Reworking a nanobody's contacts with cyclin-G1

Target, cyclin-G1 from Laurasiatheria, possibly a single domain of it: MTARLRDFAVKDLLSLTQFFGFNTETFSLAVNLLDRVLSKMKVQPRHLGCVGLSCFYLAVKSVEEERTVPLASDLIRISQYRFTVSDLMRMVKIVLDKVCWKVKATTAFQFLQLIIHSFKRTYHLKGGIALILKD
Starting binder, a nanobody of 117 residues: QVQLVESGGGLVQSGDSLRLSCTASGRKIIDFDVGWYRQAPGKRRELVADIHWTNETEYADSVKGRFTISRDNTKDTVYLQMNSLKPEDTAVYYCNARELLSDDQYWGKGTQVTVSS

Predicted starting complex, target first:
Amino acid sequence: MTARLRDFAVKDLLSLTQFFGFNTETFSLAVNLLDRVLSKMKVQPRHLGCVGLSCFYLAVKSVEEERTVPLASDLIRISQYRFTVSDLMRMVKIVLDKVCWKVKATTAFQFLQLIIHSFKRTYHLKGGIALILKD
Amino acid sequence: QVQLVESGGGLVQSGDSLRLSCTASGRKIIDFDVGWYRQAPGKRRELVADIHWTNETEYADSVKGRFTISRDNTKDTVYLQMNSLKPEDTAVYYCNARELLSDDQYWGKGTQVTVSS
């Protein structure tokens, strides 16, 4: 039963990837994230749609260029799910906290490092290197 | 760890209404599916009503149109409004909370509802 439901969820993710014209890497990452959740967590069938779309949203945000990332509301509408953007974002946070966040010191740290690195590059271009060297 | 406390049970006459409350402590219920179950003597515990973490609801056929489940996440409380009560609704009513993406679930101690003819 779980394998059959997983396969339906994967087919939905493939359909979304094709609809939006996203990279096959996005699809592969989304399925990998879904399988990690399913291996580590108890996912009831009634939650699988939201979990799957949460994994897809994370994959899109990770792989696709920022300007090509659709609105979360569009993802929900195209997927024909009835839950809200707020529900999706809460599920994304839960997935990160329970699955990604435990592996996650690395992933959250990587996101923070990317943000900090962007900030340092901007600051460096504005002549901030002397401030860094004061240390 | 979550503690669930039910209240609002009692003895009423057929046709009356009651409102049950289930209040959680220790954790916020916003990320739980919460439901009401009931068990009459000699019978299996059965689902009465459930409210999804998205606020979607589900009802047993025997109570549709008569019972309404709702939740107030700011008070960590789930309600069961029971209208047009029948003697066959007599049971101990239990609150159950199930955490998302977990095997963890929690039960209250129950509250007795008795409907006399």
């Amino acid at each position: 039963m779980t394998a059959r439901l997983r396969d339906f969820a994967v087919k939905d993710l493939l359909s979304l990837t094709q609809f939006f014209g996203f990279n096959t890497e996005t699809f592969s990452l989304a399925v990998n994230l879904l399988d990690r959740v399913l291996s580590k967590m108890k996912v009831q069938p009634r939650h699988l749609g939201c979990v799957g779309l949460s994994c897809f949203y994370l994959a899109v945000k990770s792989v696709e260029e920022e300007r090509t990332v659709p609105l979360a509301s569009d993802l929900i509408r195209i997927s024909q799910y009835r839950f809200t953007v707020s529900d999706l974002m809460r599920m994304v946070k839960i997935v990160l906290d329970k699955v990604c966040w435990k592996v996650k010191a690395t992933t959250a740290f990587q996101f923070l490092q990317l943000i900090i690195h962007s900030f340092k590059r901007t600051y460096h271009l504005k002549g901030g290197i002397a401030l860094i060297l004061k240390d | 760890q979550v503690q669930l406390v039910e209240s609002g049970g009692g003895l009423v006459q057929s046709g009356d209404s009651l409102r049950l409350s289930c209040t959680a402590s220790g954790r916020k219920i916003i990320d739980f599916d919460v439901g009401w179950y009931r068990q009459a003597p000699g019978k299996r515990r059965e689902l009465v009503a459930d409210i999804h973490w998205t606020n979607e609801t589900e009802y047993a056929d025997s109570v549709k149109g008569r019972f309404t489940i709702s939740r107030d996440n700011t008070k960590d409380t789930v309600y069961l409004q029971m209208n047009s009560l029948k003697p066959e609704d007599t049971a101990v009513y239990y609150c159950n909370a199930r955490e998302l993406l977990s095997d963890d679930q929690y039960w209250g101690k129950g509250t007795q509802v008795t409907v006399s003819s």

Residues are numbered sequentially along each chain shown, so the nanobody numbers follow no antibody scheme. The site on cyclin-G1 combined two helical stretches, contributing R46, H47, C50, V51, D87, R90, M91 and I94, with loop residues M41, K42, V43, Q44, R82 and F83. It was rich in positive charge, with D87 the one acid, and it had a greasy patch around M91 and I94. All the structures and binding effects described here came from computation; none was measured at the bench.

In the starting model, the binder's CDR1 placed I30 and D31 near target R90, and D33 against R46 and H47. From CDR2, D50 paired with R46, H52 lay on R46 and H47, W53 covered C50, D87, R90 and M91, and T54 sat by F83 and D87. From CDR3, L100 and L101 filled the greasy patch, S102 and D103 met K42, and R98 sat close to R46, a residue of like charge. This was the first template. Each mutant below was compared with the template of the moment, which changed only when a mutant was predicted to bind better.

The first mutant was D33N + L101V. D33, in CDR1, made a salt bridge with target R46 and a hydrogen bond to H47; L101, in CDR3, packed against M41, V43, M91 and I94. Predicted binding strength for this mutant seemed far lower than for the template, which was kept. The model gave no dependable placement for the pair, so no new contacts could be read. Asparagine lacks the charge that paired with R46 and valine is smaller than leucine; either loss may have mattered.

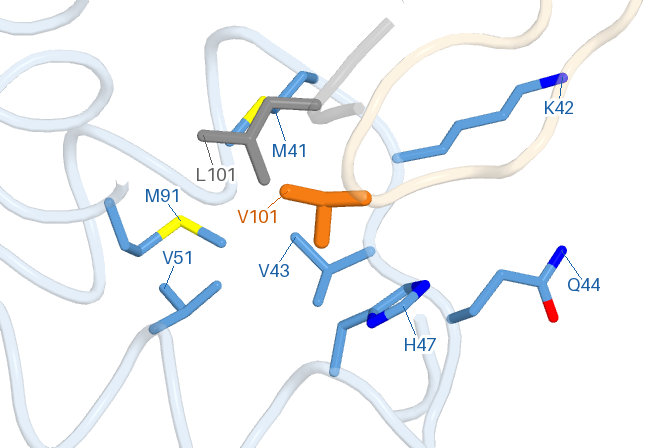
L101V beside target residues M41, K42, V43, Q44, H47, V51 and M91, with the old side chain gray, the new one orange and the target blue. In every panel, a dashed line is a polar contact in that particular model; only those that persist from model to model count as bonds in the text.

Next came L100F + D103N, both in CDR3. L100 packed on target H47 and I94, while D103 lay against K42. The mutant vs. the template, as predicted: much weaker. The template stayed, and the modelled pose was too uncertain to show what F100 or N103 touched. The bulkier ring may have fitted poorly, or the lost negative charge beside K42 may have hurt; the pair can't separate them.

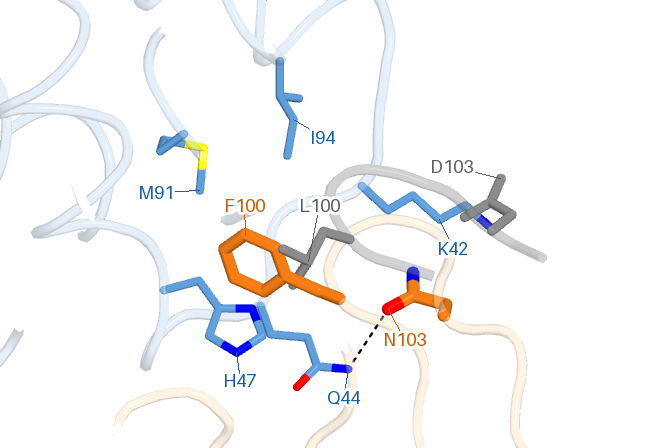
L100F and D103N with target residues K42, Q44, H47, M91 and I94.

D33G + H52Q changed two neighbors on the same part of the target. D33 held R46 and H47 as before, and H52, in CDR2, packed on both and hydrogen-bonded to H47. Introducing the pair was predicted to lower binding to the target severely, so the template was unchanged. Again the model settled on no reliable arrangement. Glycine has no side chain with which to replace the acid facing R46, a likely part of the problem, though Q52 can't be cleared.

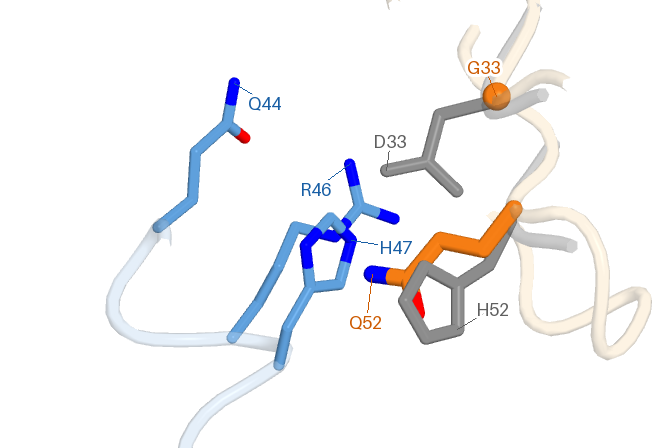
H52Q and D33G, laid onto the earlier design's pose, with target residues Q44, R46 and H47.

D31V was a single substitution in CDR1. D31 formed a salt bridge with target R90 and packed on I94. Swapping in valine was predicted to leave the nanobody a far weaker binder of the target, and the template stood. No trustworthy pose emerged for V31. Valine offers neither charge nor polarity beside R90, which probably counted against it.

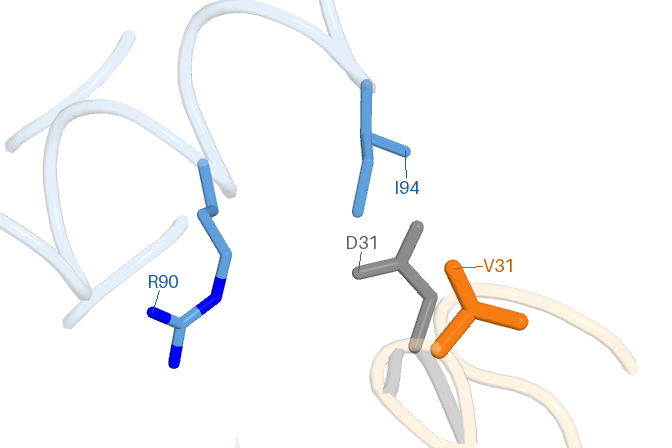
D31V with target residues R90 and I94.

H52E + E56I altered two CDR2 positions. H52 touched R46 and H47, as described, while E56 made only marginal contact with target R82. The way I see it, this pair was a predicted gain for binding, and it became the new template. In the model, E52 packed on R46 and formed a salt bridge with it, giving up the contacts with H47, and I56 packed on R82. An acid facing R46 is a sensible reason for the gain, but the two substitutions were never tested apart.

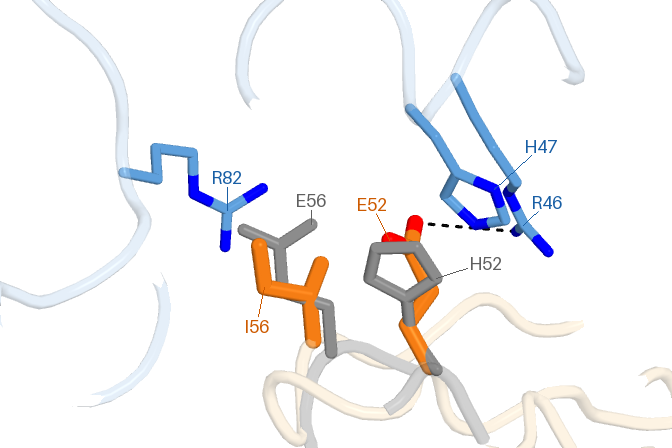
H52E and E56I with target residues R46, H47 and R82.

D50G + T54R also fell in CDR2. D50 made a salt bridge with target R46, and T54 packed on F83 and D87. If I had to sum up the predicted effect in a word, it'd be worse, and by a wide margin; the template was retained. The new residues could not be placed with confidence. Losing the acid at 50 and adding a long, charged side chain at 54 are both plausible causes. R54 might have been expected to pair with D87, but no such benefit appeared.

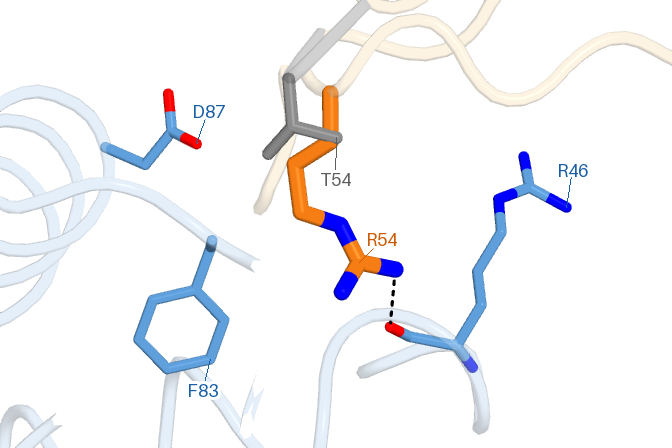
T54R with target residues R46, F83 and D87.

T54S tested the same threonine alone, still packed on target F83 and D87. Predicted binding strength for this mutant seemed level with the template, so the template was not replaced. S54 made only faint contact with F83 and D87. Serine lacks threonine's methyl group but stays small and polar, which suggests that this packing contributed little.

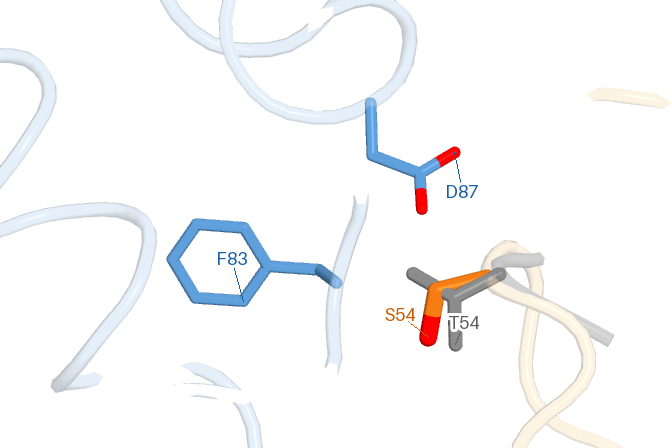
T54S with target residues F83 and D87.

L100K put a positive charge at a CDR3 position where, in the current template, leucine packed on target H47. L100K vs. the template, by prediction: much weaker. The template was kept, and the model offered no firm position for K100. This was a single substitution, so the loss belonged to it: a charged side chain is probably costly where a greasy one had been packed.

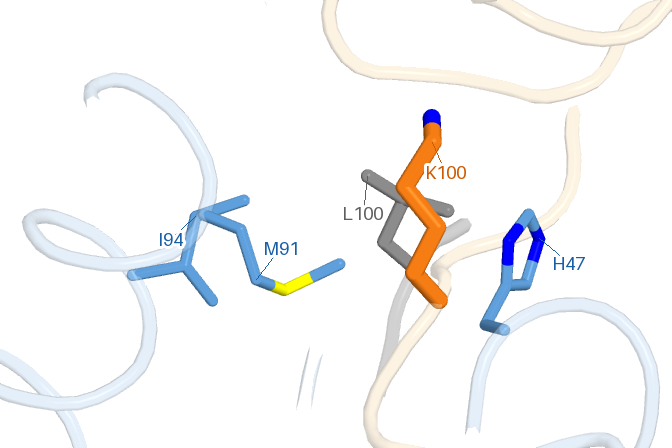
L100K with target residues H47, M91 and I94.

D31N returned to CDR1, where D31 held its salt bridge with target R90. Introducing asparagine was predicted to raise binding to the target, and this mutant became the template. N31 had only slight contact with R90 and I94. Elsewhere, the backbone of W53 gained a hydrogen bond to R90, while L101 lost its packing on I94. The contacts don't clearly explain the gain, since a salt bridge disappeared; asparagine did at least keep the position polar, as valine had not.

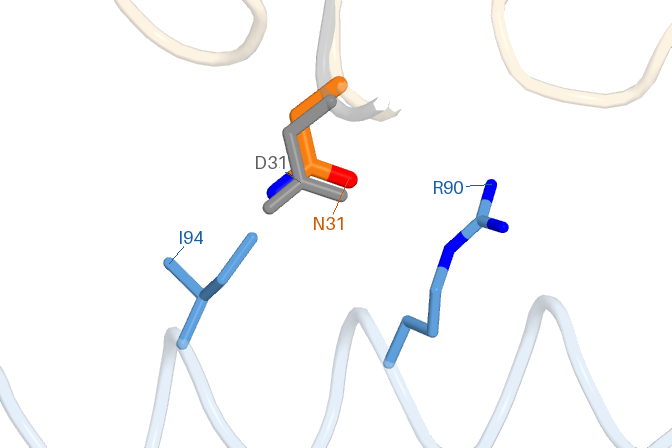
D31N with target residues R90 and I94.

L100Y + D103Q revisited two CDR3 positions. L100 now packed on target H47 and M91, and D103 on K42. Swapping in both was predicted to leave the nanobody a much weaker binder, and the template held. The modelled interface was too doubtful to assign contacts to Y100 or Q103. Tyrosine is larger and more polar than leucine, and glutamine lacks aspartate's charge; either change could have contributed.

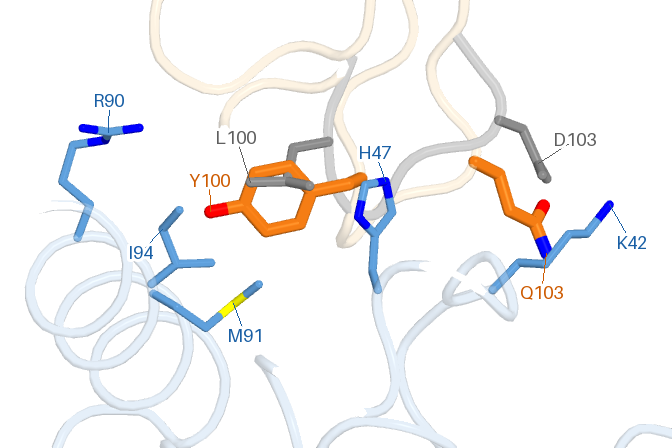
L100Y and D103Q with target residues K42, H47, R90, M91 and I94.

L100F + S102G kept D103 in place. L100 packed on target H47 and M91, and the backbone of S102 hydrogen-bonded to the backbone of K42. The way I see it, this was a heavy predicted loss for binding, and the template was not changed. Yet the contacts looked healthy: F100 packed on H47, M91 and I94, G102 kept its backbone bond, E52 gained packing on H47, and L101 regained I94. Nothing in that list accounts for the result.

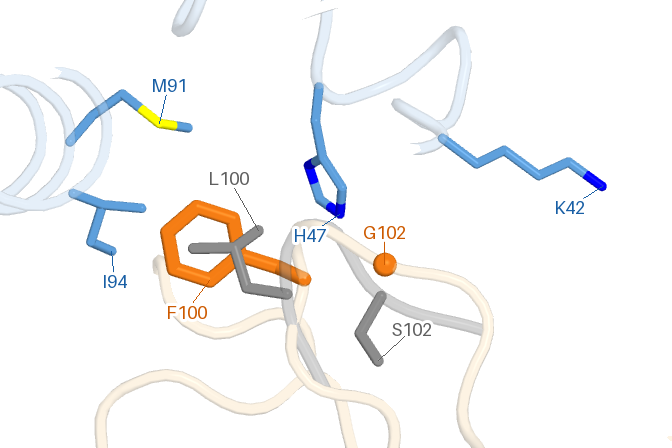
L100F and S102G with target residues K42, H47, M91 and I94.

D50N + R98F joined CDR2 to CDR3. D50 formed a salt bridge with target R46, while R98 sat near that same arginine with the same charge. In a word, the predicted effect was neutral, and the template carried on. N50 made no steady contact with the target, F98 packed on Q44, and E52 lost both its packing on R46 and its salt bridge. Relief from the like charge at 98 may have offset the lost pairing with R46, though the two substitutions were not separated.

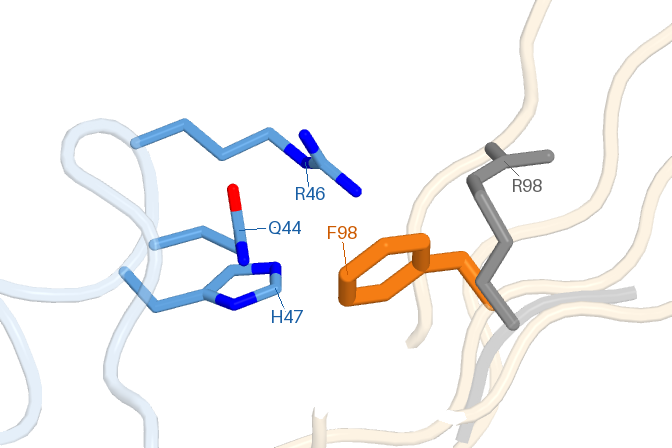
R98F with target residues Q44, R46 and H47.

W53F + R98E paired a CDR2 change with another at position 98. W53 packed on target C50, D87, R90 and M91, with a backbone hydrogen bond to R90; R98 was still the like charge near R46. Predicted binding strength for this mutant seemed higher than for the template, so it took over. F53 packed on H47 and M91 and kept the backbone bond, while E98 packed on and hydrogen-bonded to Q44. D33 gained packing on R46 and H47, and E52 on H47. Replacing a positive charge near R46 with a negative one is the likeliest help, but W53F may have shared in it.

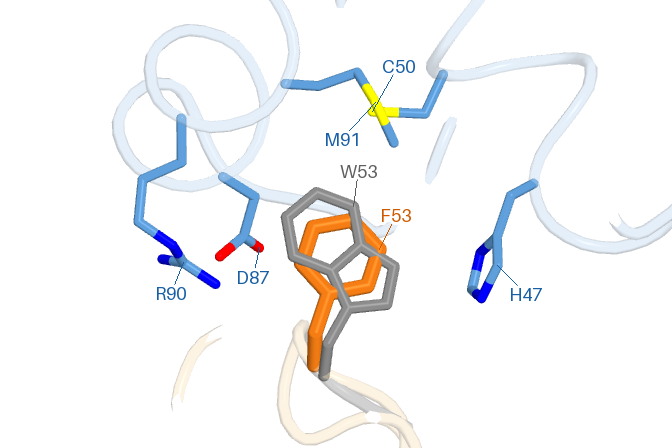
W53F with target residues H47, C50, D87, R90 and M91.

F53M then tested the new phenylalanine alone, which packed on target H47 and M91 and hydrogen-bonded to R90 through its backbone. F53M vs. the template, as predicted: far weaker. The template remained. M53 kept the backbone bond but lost the packing, and E52 lost its salt bridge with R46; L100 gained packing on M91. Methionine is greasy but not aromatic, so the ring itself probably mattered here.

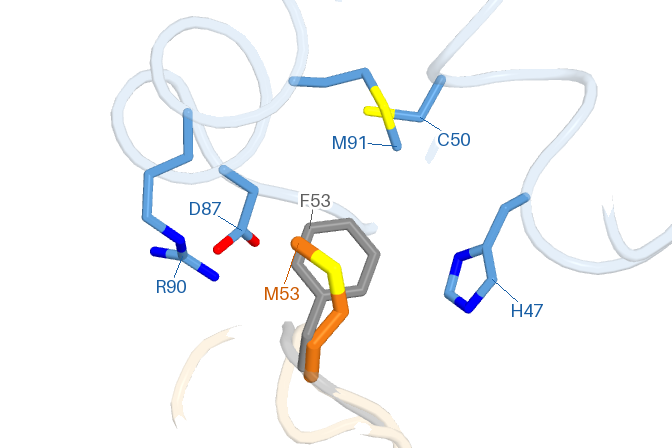
F53M with target residues H47, C50, D87, R90 and M91.

I30D + L101I combined CDR1 and CDR3. I30 packed on target R90; L101 packed on M41, V43, M91 and I94 and made a backbone hydrogen bond to Q44. Introducing both was predicted to lower binding to the target, plainly though less drastically than many others, and the template stayed. D30 made little contact with R90. I101 kept its backbone bond and packed on V51, M91, I94 and K98, but no longer on M41 or V43. That lost loop packing may be part of the cost.

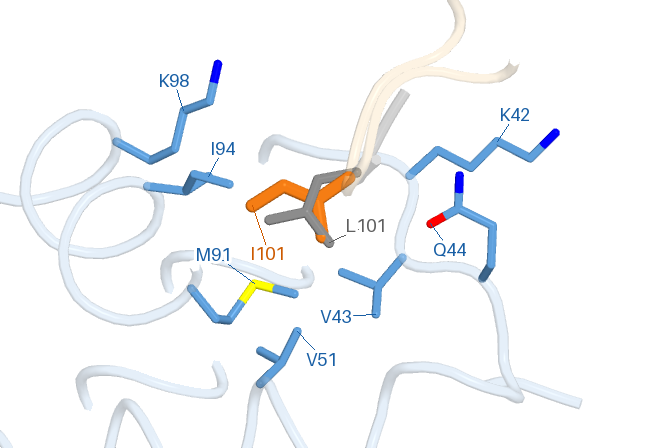
L101I with target residues K42, V43, Q44, V51, M91, I94 and K98.

N31A + F53L trimmed CDR1 and CDR2 together. N31 packed on target I94, and F53 on H47 and M91, with its backbone bond to R90. Swapping in both was predicted to leave the nanobody a far weaker binder, so neither was adopted. The model found no convincing pose. Leucine, like methionine, lacks the aromatic ring, and alanine removes the polar group at 31; the pair leaves their shares unknown.

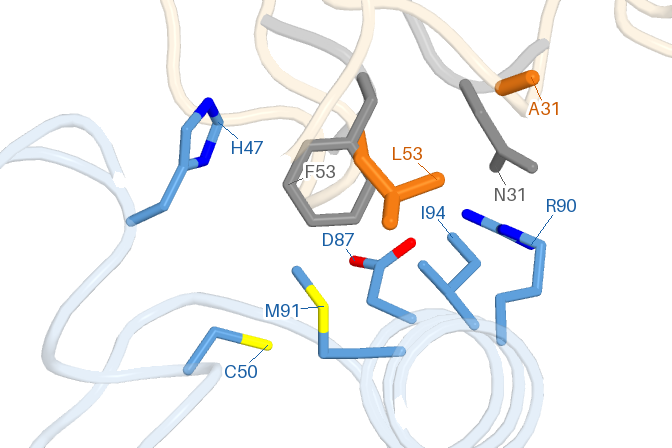
F53L and N31A with target residues H47, C50, D87, R90, M91 and I94.

D33Y + E99D joined CDR1 and CDR3. D33 packed on target R46 and H47, with a salt bridge to the first and a hydrogen bond to the second; the backbone of E99 hydrogen-bonded to Q44. The way I see it, this was a severe predicted loss for binding, and the template was left as it was. No new contacts could be read with confidence. Tyrosine is much larger than aspartate and has no negative charge for R46, the more obvious suspect, as E99D preserved its charge.

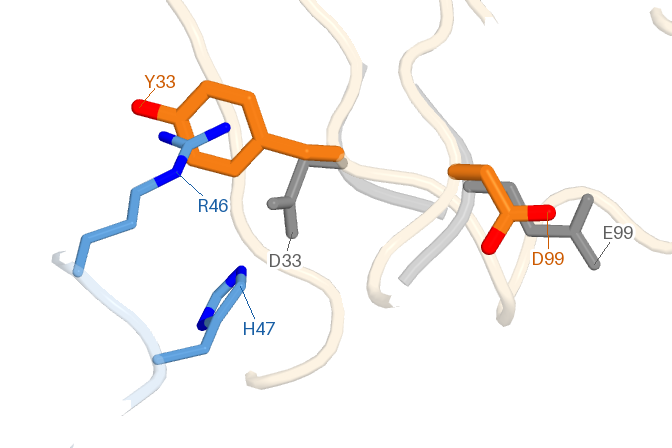
D33Y and E99D, laid onto the earlier design's pose, with target residues R46 and H47.

The best design overall was therefore the W53F + R98E mutant, which also carried H52E, E56I and D31N. It was predicted to bind far better than the starting nanobody, with a confidently modelled interface: QVQLVESGGGLVQSGDSLRLSCTASGRKIINFDVGWYRQAPGKRRELVADIEFTNITEYADSVKGRFTISRDNTKDTVYLQMNSLKPEDTAVYYCNAEELLSDDQYWGKGTQVTVSS

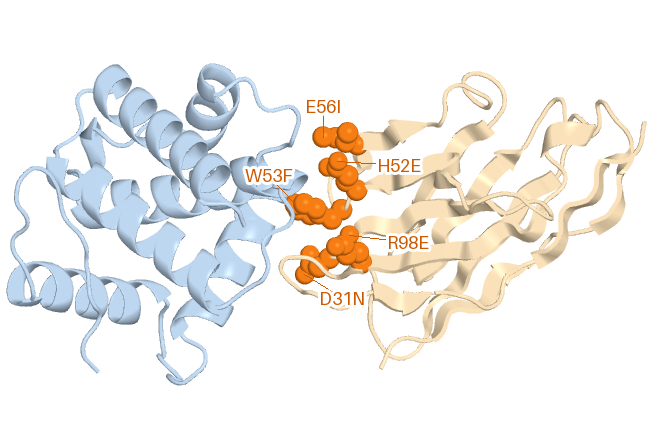
The whole final complex, with the target pale blue, the binder pale orange and the side chains that differ from the start shown as orange spheres.

What this target seems to want, on these predictions, is acid around R46. D33 and E52 both reached it, and every replacement of D33 was predicted to be far worse, though always alongside another change. D50 paired with R46 too, but D50N was tolerated together with R98F. At position 98 the predictions favor avoiding a positive charge; glutamate came with a gain, though alongside W53F.

Position 53 favors an aromatic side chain, with phenylalanine carried in the best design and methionine alone strongly disfavored. Position 100 favors leucine: lysine alone was heavily penalized, and the aromatic replacements failed only in company. Leucine also remained the best choice seen at 101, covering both loop and helix, although its replacements were never isolated.

Position 31 favors small and polar: asparagine beat aspartate, while valine was much worse. Position 54 accepts threonine or serine, and arginine there is a doubtful choice. Isoleucine at 56 arrived with a gain but was not tested alone. Keeping D103 near K42 looks prudent, since both replacements accompanied large losses, each with a change at 100. A full set of modelled contacts was no guarantee either, as L100F + S102G showed.